# Editing a minibinder against a metallo-beta-lactamase domain protein

The target is a metallo-beta-lactamase domain-containing protein from Candidatus Tagabacteria.

Target sequence: MTIKKIVVGPFETNCYLIADSRTKEVVIVDPGAEAEKILSTIKKSDLKPKFILLTHEHPDHAGALEFIVEAADIECRSARDGDEIELGNLKIKAMATSGHTPKSFCYFIEDNIFSGDTLFKRGIGRTDLEGGDYNAIKKSLRRLMEFPDNFKVWPGHGEKTTIAEEKKNNPFLTF

Starting binder and first baseline: MERLLRELRRALRDPRLSRMDREMVRMQIDALESGGRDPSIIGPAGRMSKERIERFYRSVDRFLRRLR

Backbone model:
Amino acid sequence: MTIKKIVVGPFETNCYLIADSRTKEVVIVDPGAEAEKILSTIKKSDLKPKFILLTHEHPDHAGALEFIVEAADIECRSARDGDEIELGNLKIKAMATSGHTPKSFCYFIEDNIFSGDTLFKRGIGRTDLEGGDYNAIKKSLRRLMEFPDNFKVWPGHGEKTTIAEEKKNNPFLTF
Amino acid sequence: MERLLRELRRALRDPRLSRMDREMVRMQIDALESGGRDPSIIGPAGRMSKERIERFYRSVDRFLRRLR
């Protein structure tokens, strides 16, 4: 499995390309902007785009969605809590993590968590926007903190981190 | 920064602007008015450094040129 981060748009959103190394199949997570940069990276890497996943529908995470759907002839897969989604030989697990938005998700592949805007390095998702809910994000964060300490967190913005690091140093977690 | 805010506010008044672009314009206005806070993040990761603010201004300018 390979993970590539493409930083896109004015809010420097992390678009992730997650590929099965054997089949070369790739999922695009949060294509927020710069569709041609995303598609060019896929082509240069000799990858086969299969579908798109969104952690949530804010414009800095979904802004290139329609262009990529048309240009690559692929679809955005909707998810429900507990879904398993196949990508080649990989299994992606979806977990509903509402709070930043009502329909926010984290995606899990092996020991990797794509947390969108729920958990960041030393931060959490803002909940004062339309549809935000602080009690919901707190519940979602508690579920995330139950994962093993060595799990890597790939957030929607900023640097990657780990469950252990955030338990120790994130001032917005009281676990 | 005053020019970027003026141009973003002008774009917001255009009824032909798509829903997605309209939301992006609002997010950029909020970030400029807050001195460089990311509208999605609570915590240190949501504060833009001076270098990050400079890149943000260039990105907003690029976004506005695309709308023309």

Every structure and every effect on binding described here comes from computation, not experiment.

## Round 1

Problem: Binder I41 rests on target F120 and H157, I42 lies against target G125, R126 and F172, and A45 grazes target K121. What do I41→M, I42→Y and A45→W do?

Solution: The trio is predicted to be tolerated, with no gain, so the baseline stays. Y42 adds hydrogen bonds to target T127 and D128, and W45 reaches target R122, P171 and F172. Losses may offset this: M41 leaves H157, and binder S40 stops hydrogen-bonding to target D117.

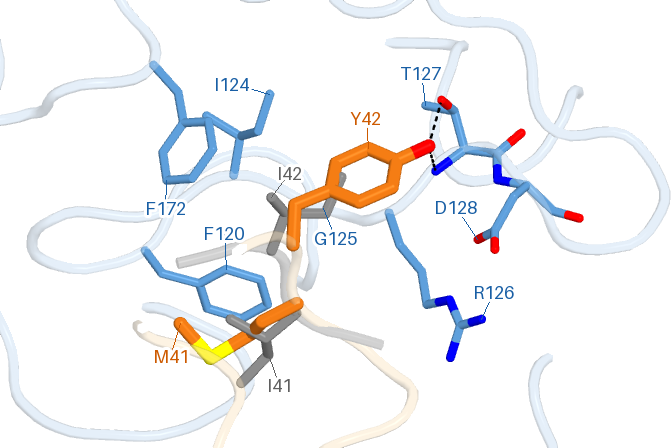
I42→Y and I41→M near target F120, T127 and F172, with old side chains gray, new ones orange and target residues blue. Here and below, any dashes link polar atoms that lie close in one sampled model; only those that persist from model to model count as bonds in the text.

## Round 2

Problem: Binder M24, in helix 2, touches target F11, P59 and D60. What happens with M24→F, plus I41→N beside target F120 and A45→L near target K121?

Solution: The set is predicted to be severely damaging and is discarded. No reliable binding pose emerges, so any explanation is tentative: a rigid ring may fit poorly at 24, or polar asparagine may suit F120 badly.

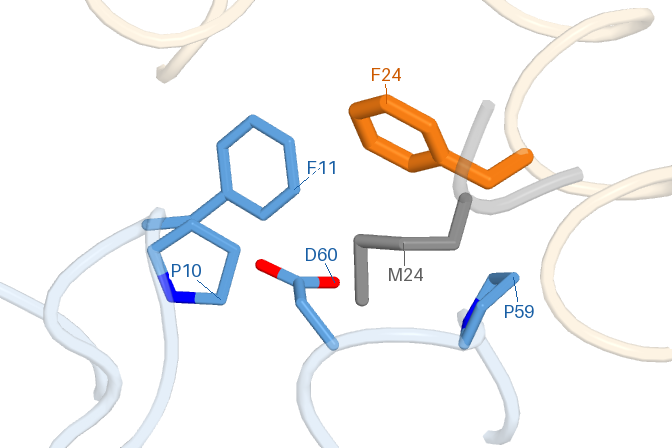
M24→F beside target F11, P59 and D60.

## Round 3

Problem: Binder D30 forms a salt bridge with target R126, A31 meets target F11, and P44 meets target R122. How do D30→E, A31→I and P44→G fare?

Solution: They are predicted to destabilize the complex greatly, and the baseline stands. The binder cannot be placed with confidence. Crowding at 31 or a floppier loop at 44 is plausible, but neither is tested alone.

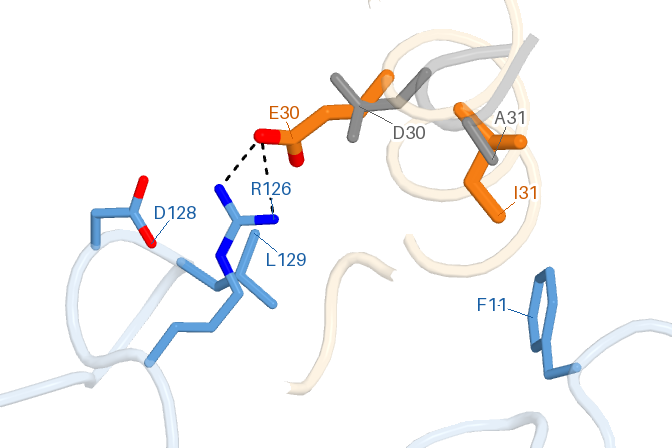
D30→E and A31→I near target F11 and R126.

## Round 4

Problem: Binder I41 contacts target F120 and H157, P44 contacts target R122, and F56 covers target P10 and F11. What follows from I41→L, P44→D and F56→I?

Solution: The combination is predicted to be damaging and is dropped. D44 gains a salt bridge to R122 and I56 keeps its partners, but L41 loses H157. Binder Q28 also leaves P10 and F11, suggesting looser packing that the new charge pairing cannot repay.

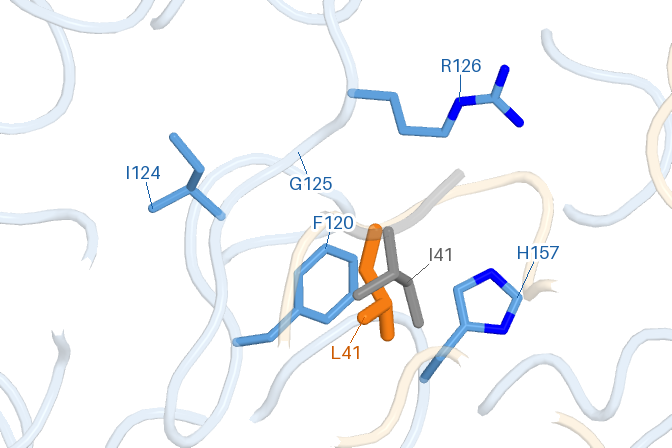
I41→L near target F120 and H157.

## Round 5

Problem: Binder loop residue D38 only brushes target F11, R126 and H157. What does D38→I do?

Solution: This edit is predicted to stabilize the complex and enters the baseline. I38 and binder M48 now pack against F11, and binder S40 gains a hydrogen bond to H157, although contacts with target P10 thin out. Replacing a poorly paired charge with a hydrophobic group probably helps the loop settle.

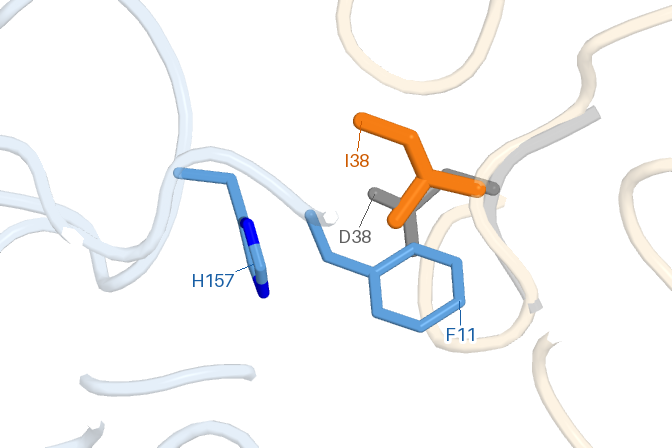
D38→I beside target F11 and H157.

## Round 6

Problem: Binder M20 touches target P59. Binder S40 hydrogen-bonds to target D117 and H157, and pairs its backbone with that of target R126. What about M20→I with S40→Q?

Solution: The pair is predicted to destabilize the complex and is set aside. I20 retains P59. Q40 keeps the backbone pairing but hydrogen-bonds to target D60 instead of D117 and H157, while binder I38 and M48 leave target F11. The longer side chain may displace the loop.

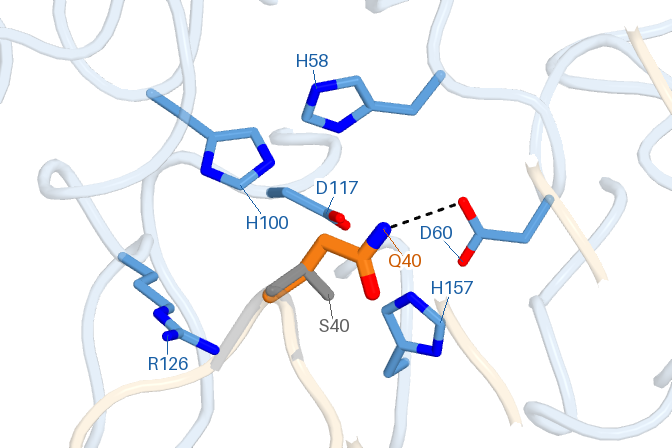
S40→Q among target D60, H100, D117 and H157.

## Round 7

Problem: Binder M24 spans target F11, P59 and D60, while A45 scarcely reaches target K121. How does the binder respond to M24→A and A45→K?

Solution: These edits are predicted to be damaging, leaving the baseline unchanged. K45 finds a salt bridge with target E159, but A24 reaches only P59, and binder S40 loses its bond to target H157. An exposed ion pair likely cannot replace methionine's packing.

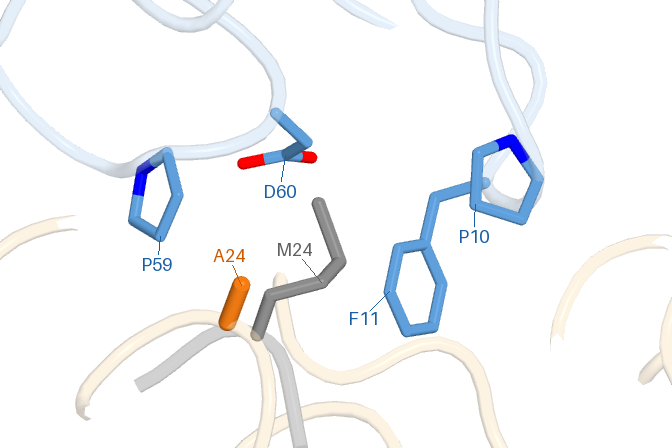
M24→A near target F11, P59 and D60.

## Round 8

Problem: Binder S40 bonds to target D117, H157 and R126, M48 leans on target F11, and R52 bonds to F11's backbone and pairs with target E12. What do S40→D, M48→A and R52→K bring?

Solution: A large destabilization of the complex is predicted, so none is kept. All three positions lose nearly all contact with the target. Repulsion between D40 and D117 could contribute, as could the smaller side chain at 48.

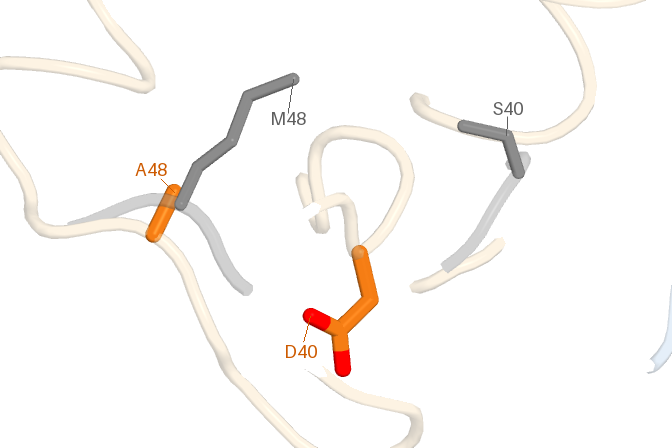
S40→D and M48→A, with the old binder laid onto the new pose and no target residue close enough to draw.

## Round 9

Problem: Binder D30 pairs with target R126. Binder I42 bonds to the backbone of target I124 and touches target R126 and F172, while S59 touches target P10. What comes of D30→E, I42→V and S59→A?

Solution: Together they are predicted to be advantageous and form the new baseline. Each keeps its partners, and binder I38 slips off target F11, so the contacts do not explain the gain. Alanine may steady helix 3. D30→E also appears in round 3, so that setback more likely involves its companions.

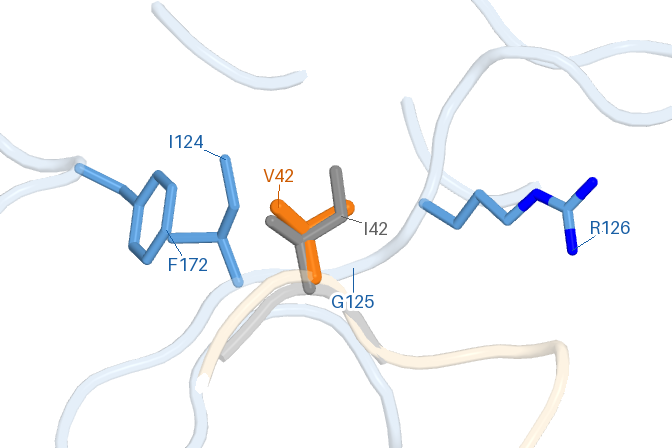
I42→V beside target I124, R126 and F172.

## Round 10

Problem: Binder A31 touches target F11, R52 engages F11's backbone and forms a salt bridge with target E12, and D61 has no lasting target contact. What is the effect of A31→S, R52→Q and D61→E?

Solution: The set is predicted to stabilize the complex and is carried forward. S31 stays on F11, Q52 holds E12 through a hydrogen bond alone, and E61 remains clear of the target. The salt bridge at 52 seems dispensable, though the contacts leave the gain unexplained.

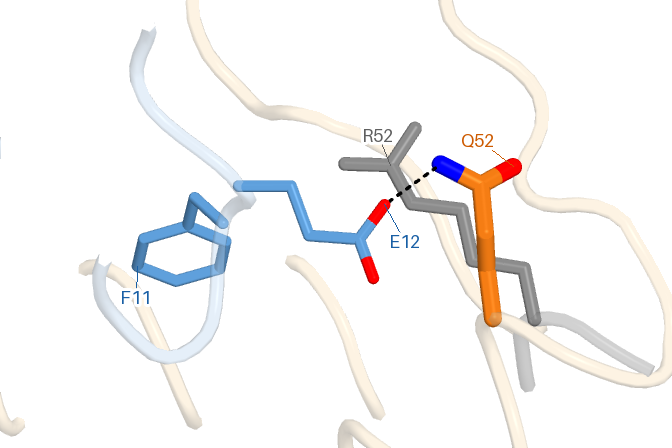
R52→Q beside target F11 and E12.

## Round 11

Problem: Binder loop residue G43 makes glancing contact with target F172. What does G43→S do?

Solution: On its own, it is predicted to be highly damaging, and glycine stays. S43 adds a hydrogen bond to the backbone of target R122, so the contacts offer no clear cause. The loop may need a backbone shape that glycine adopts most easily.

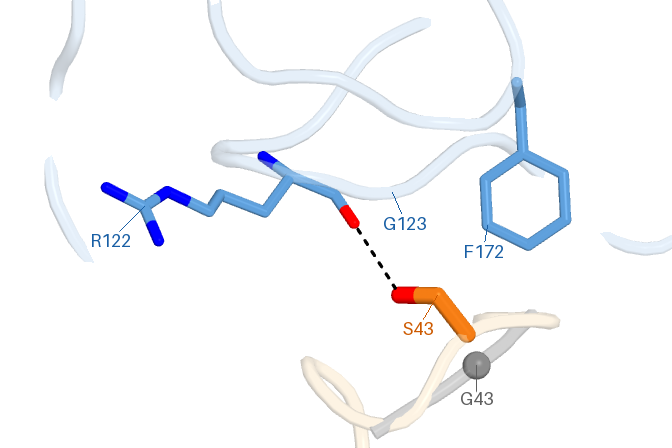
G43→S near target R122, G123 and F172.

## Round 12

Problem: Binder R55, in helix 3, forms a salt bridge with target E12. How does R55→K fare?

Solution: The edit is predicted to destabilize the complex sharply and is rejected. K55 keeps the charge but hardly reaches E12. Arginine's greater length and forked tip probably make the pairing possible.

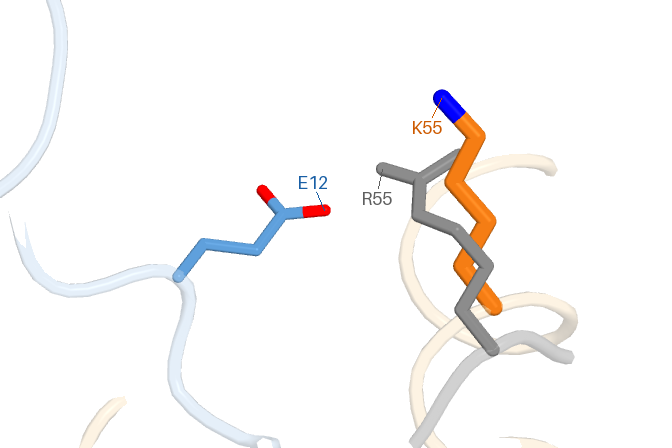
R55→K beside target E12.

## Round 13

Problem: Binder E23 lies against target P59, and I38 now rests on target H157. What happens with E23→F and I38→S?

Solution: The pair is predicted to be damaging, so the baseline holds. F23 spreads across target H58, P59 and L129, but S38 loses contact, binder M27 leaves P59, and binder S31 leaves target F11. The ring may shift helix 2, or losing hydrophobic I38 may outweigh the added packing.

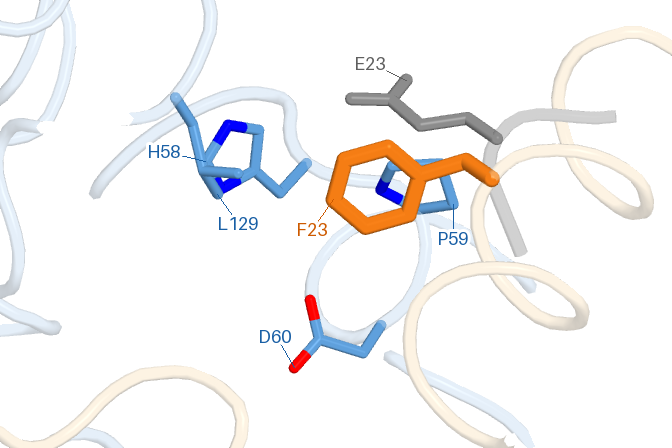
E23→F near target H58, P59 and L129.

## Round 14

Problem: In binder helix 2, E23 touches target P59 and Q28 touches target F11. What do E23→M and Q28→I do?

Solution: These edits are predicted to be advantageous, and both join the baseline. Their partners are unchanged, but hydrophobic side chains now face the proline and phenylalanine rings. That better chemical match is the likely reason, though neither edit can be credited alone.

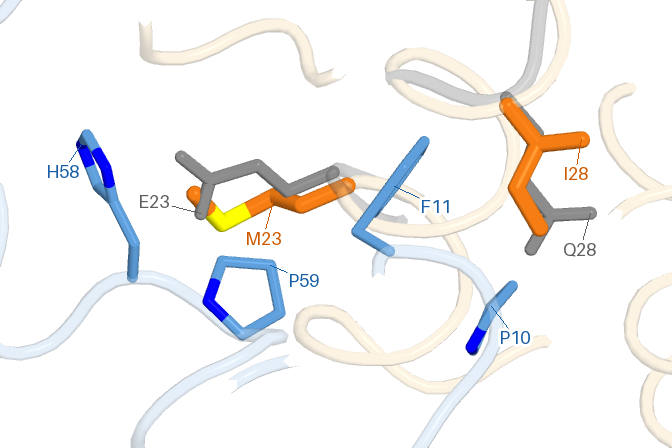
E23→M and Q28→I beside target P59 and F11.

## Round 15

Problem: Binder P39 touches target F11 and bonds through its backbone to target R126. Binder S40 hydrogen-bonds to target D117 and H157, and A59 meets target P10. What follows from P39→E, S40→D and A59→S?

Solution: The trio is predicted to destabilize the complex severely and is not kept. S59 retains P10, while E39 trades F11 for a salt bridge with R126. D40 sits close to negatively charged target D60 and D117, making repulsion a likely cause, consistent with round 8.

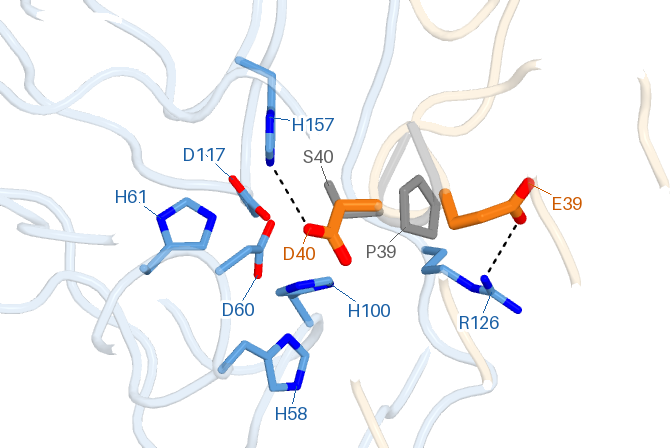
S40→D and P39→E near target D60, D117 and R126.

## Round 16

Problem: Binder E51, in helix 3, has no persistent target contact. What does E51→P do?

Solution: It is predicted to be tolerated without benefit, and the baseline remains. P51 also stays off the target. Proline often disrupts helices, but is probably accommodated this near the helix's start.

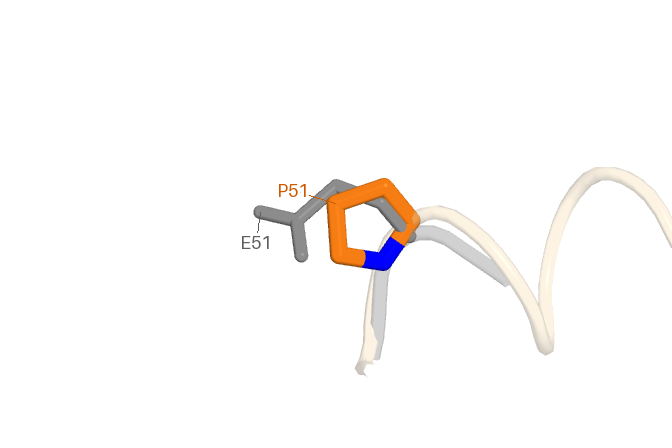
E51→P, with no target residue close enough to draw.

## Round 17

Problem: Binder I28 touches target F11, V42 nestles against target I124, R126 and F172, and F56 covers target P10 and F11. How do I28→L, V42→E and F56→I fare?

Solution: They are predicted to be very damaging and are discarded. The old partners remain, but E42 brings a charge into partly hydrophobic surroundings near like-charged target D128, which is probably costly. F56→I, shared with round 4, may also contribute.

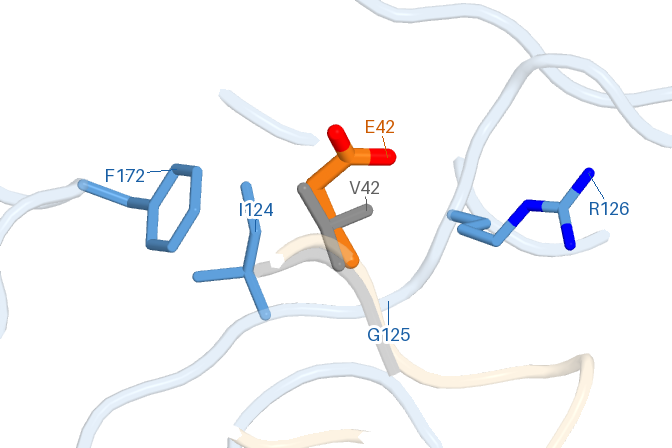
V42→E among target I124, R126 and F172.

## Round 18

Problem: Binder R47 in the loop, and K50 and E54 in helix 3, make no regular target contact. What about R47→Q, K50→P and E54→R?

Solution: The set is predicted to leave the complex's stability about unchanged, so the baseline stays. The replacements do not engage the target either, which probably explains the neutral result.

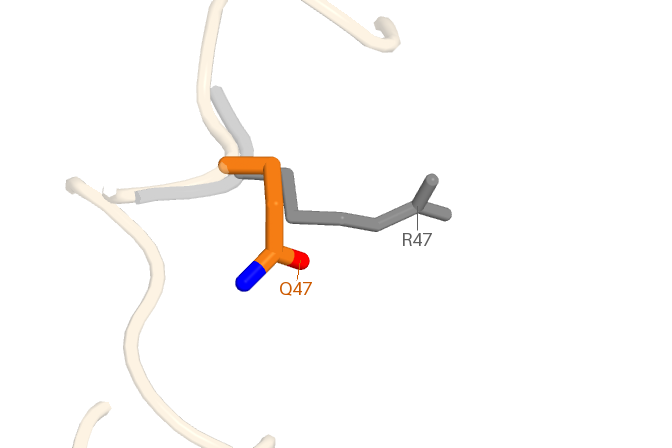
R47→Q, with no target residue close enough to draw.

## What this target wants from a binder

The best design is the baseline from round 14, carrying E23→M, Q28→I, D30→E, A31→S, D38→I, I42→V, R52→Q, S59→A and D61→E. Its modelled interface is confident, and it is predicted to bind far better than the starting binder.

Final sequence: MERLLRELRRALRDPRLSRMDRMMVRMIIESLESGGRIPSIVGPAGRMSKEQIERFYRAVERFLRRLR

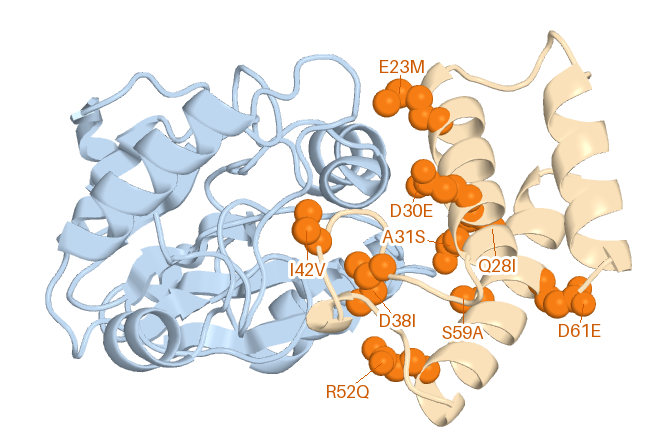
The whole final complex, with the target pale blue, the binder pale orange and side chains that differ from the start as orange spheres.

The predictions favor hydrophobic cover for target P10, F11 and P59, supplied by binder M20, M23, M24, M27, I28, P39, M48 and F56, with small residues at 31 and 59.

In the binder's loop, they favor hydrophobic residues at 38, 41 and 42, against target H157, F120 and F172 respectively. Small, neutral S40 suits target D117 and H157, and glycine is preferred at 43. Binder 40 and 42 also pair their backbones with target R126 and I124.

The favored salt bridges join binder E30 to target R126 and binder R55 to target E12, while neutral glutamine suffices at 52.

The clearest edits to avoid are G43→S and R55→K, each tested alone. Grouped edits also argue against acidic residues at 40 or 42 and against shrinking M24. Extra hydrogen bonds or salt bridges do not by themselves ensure better predicted binding.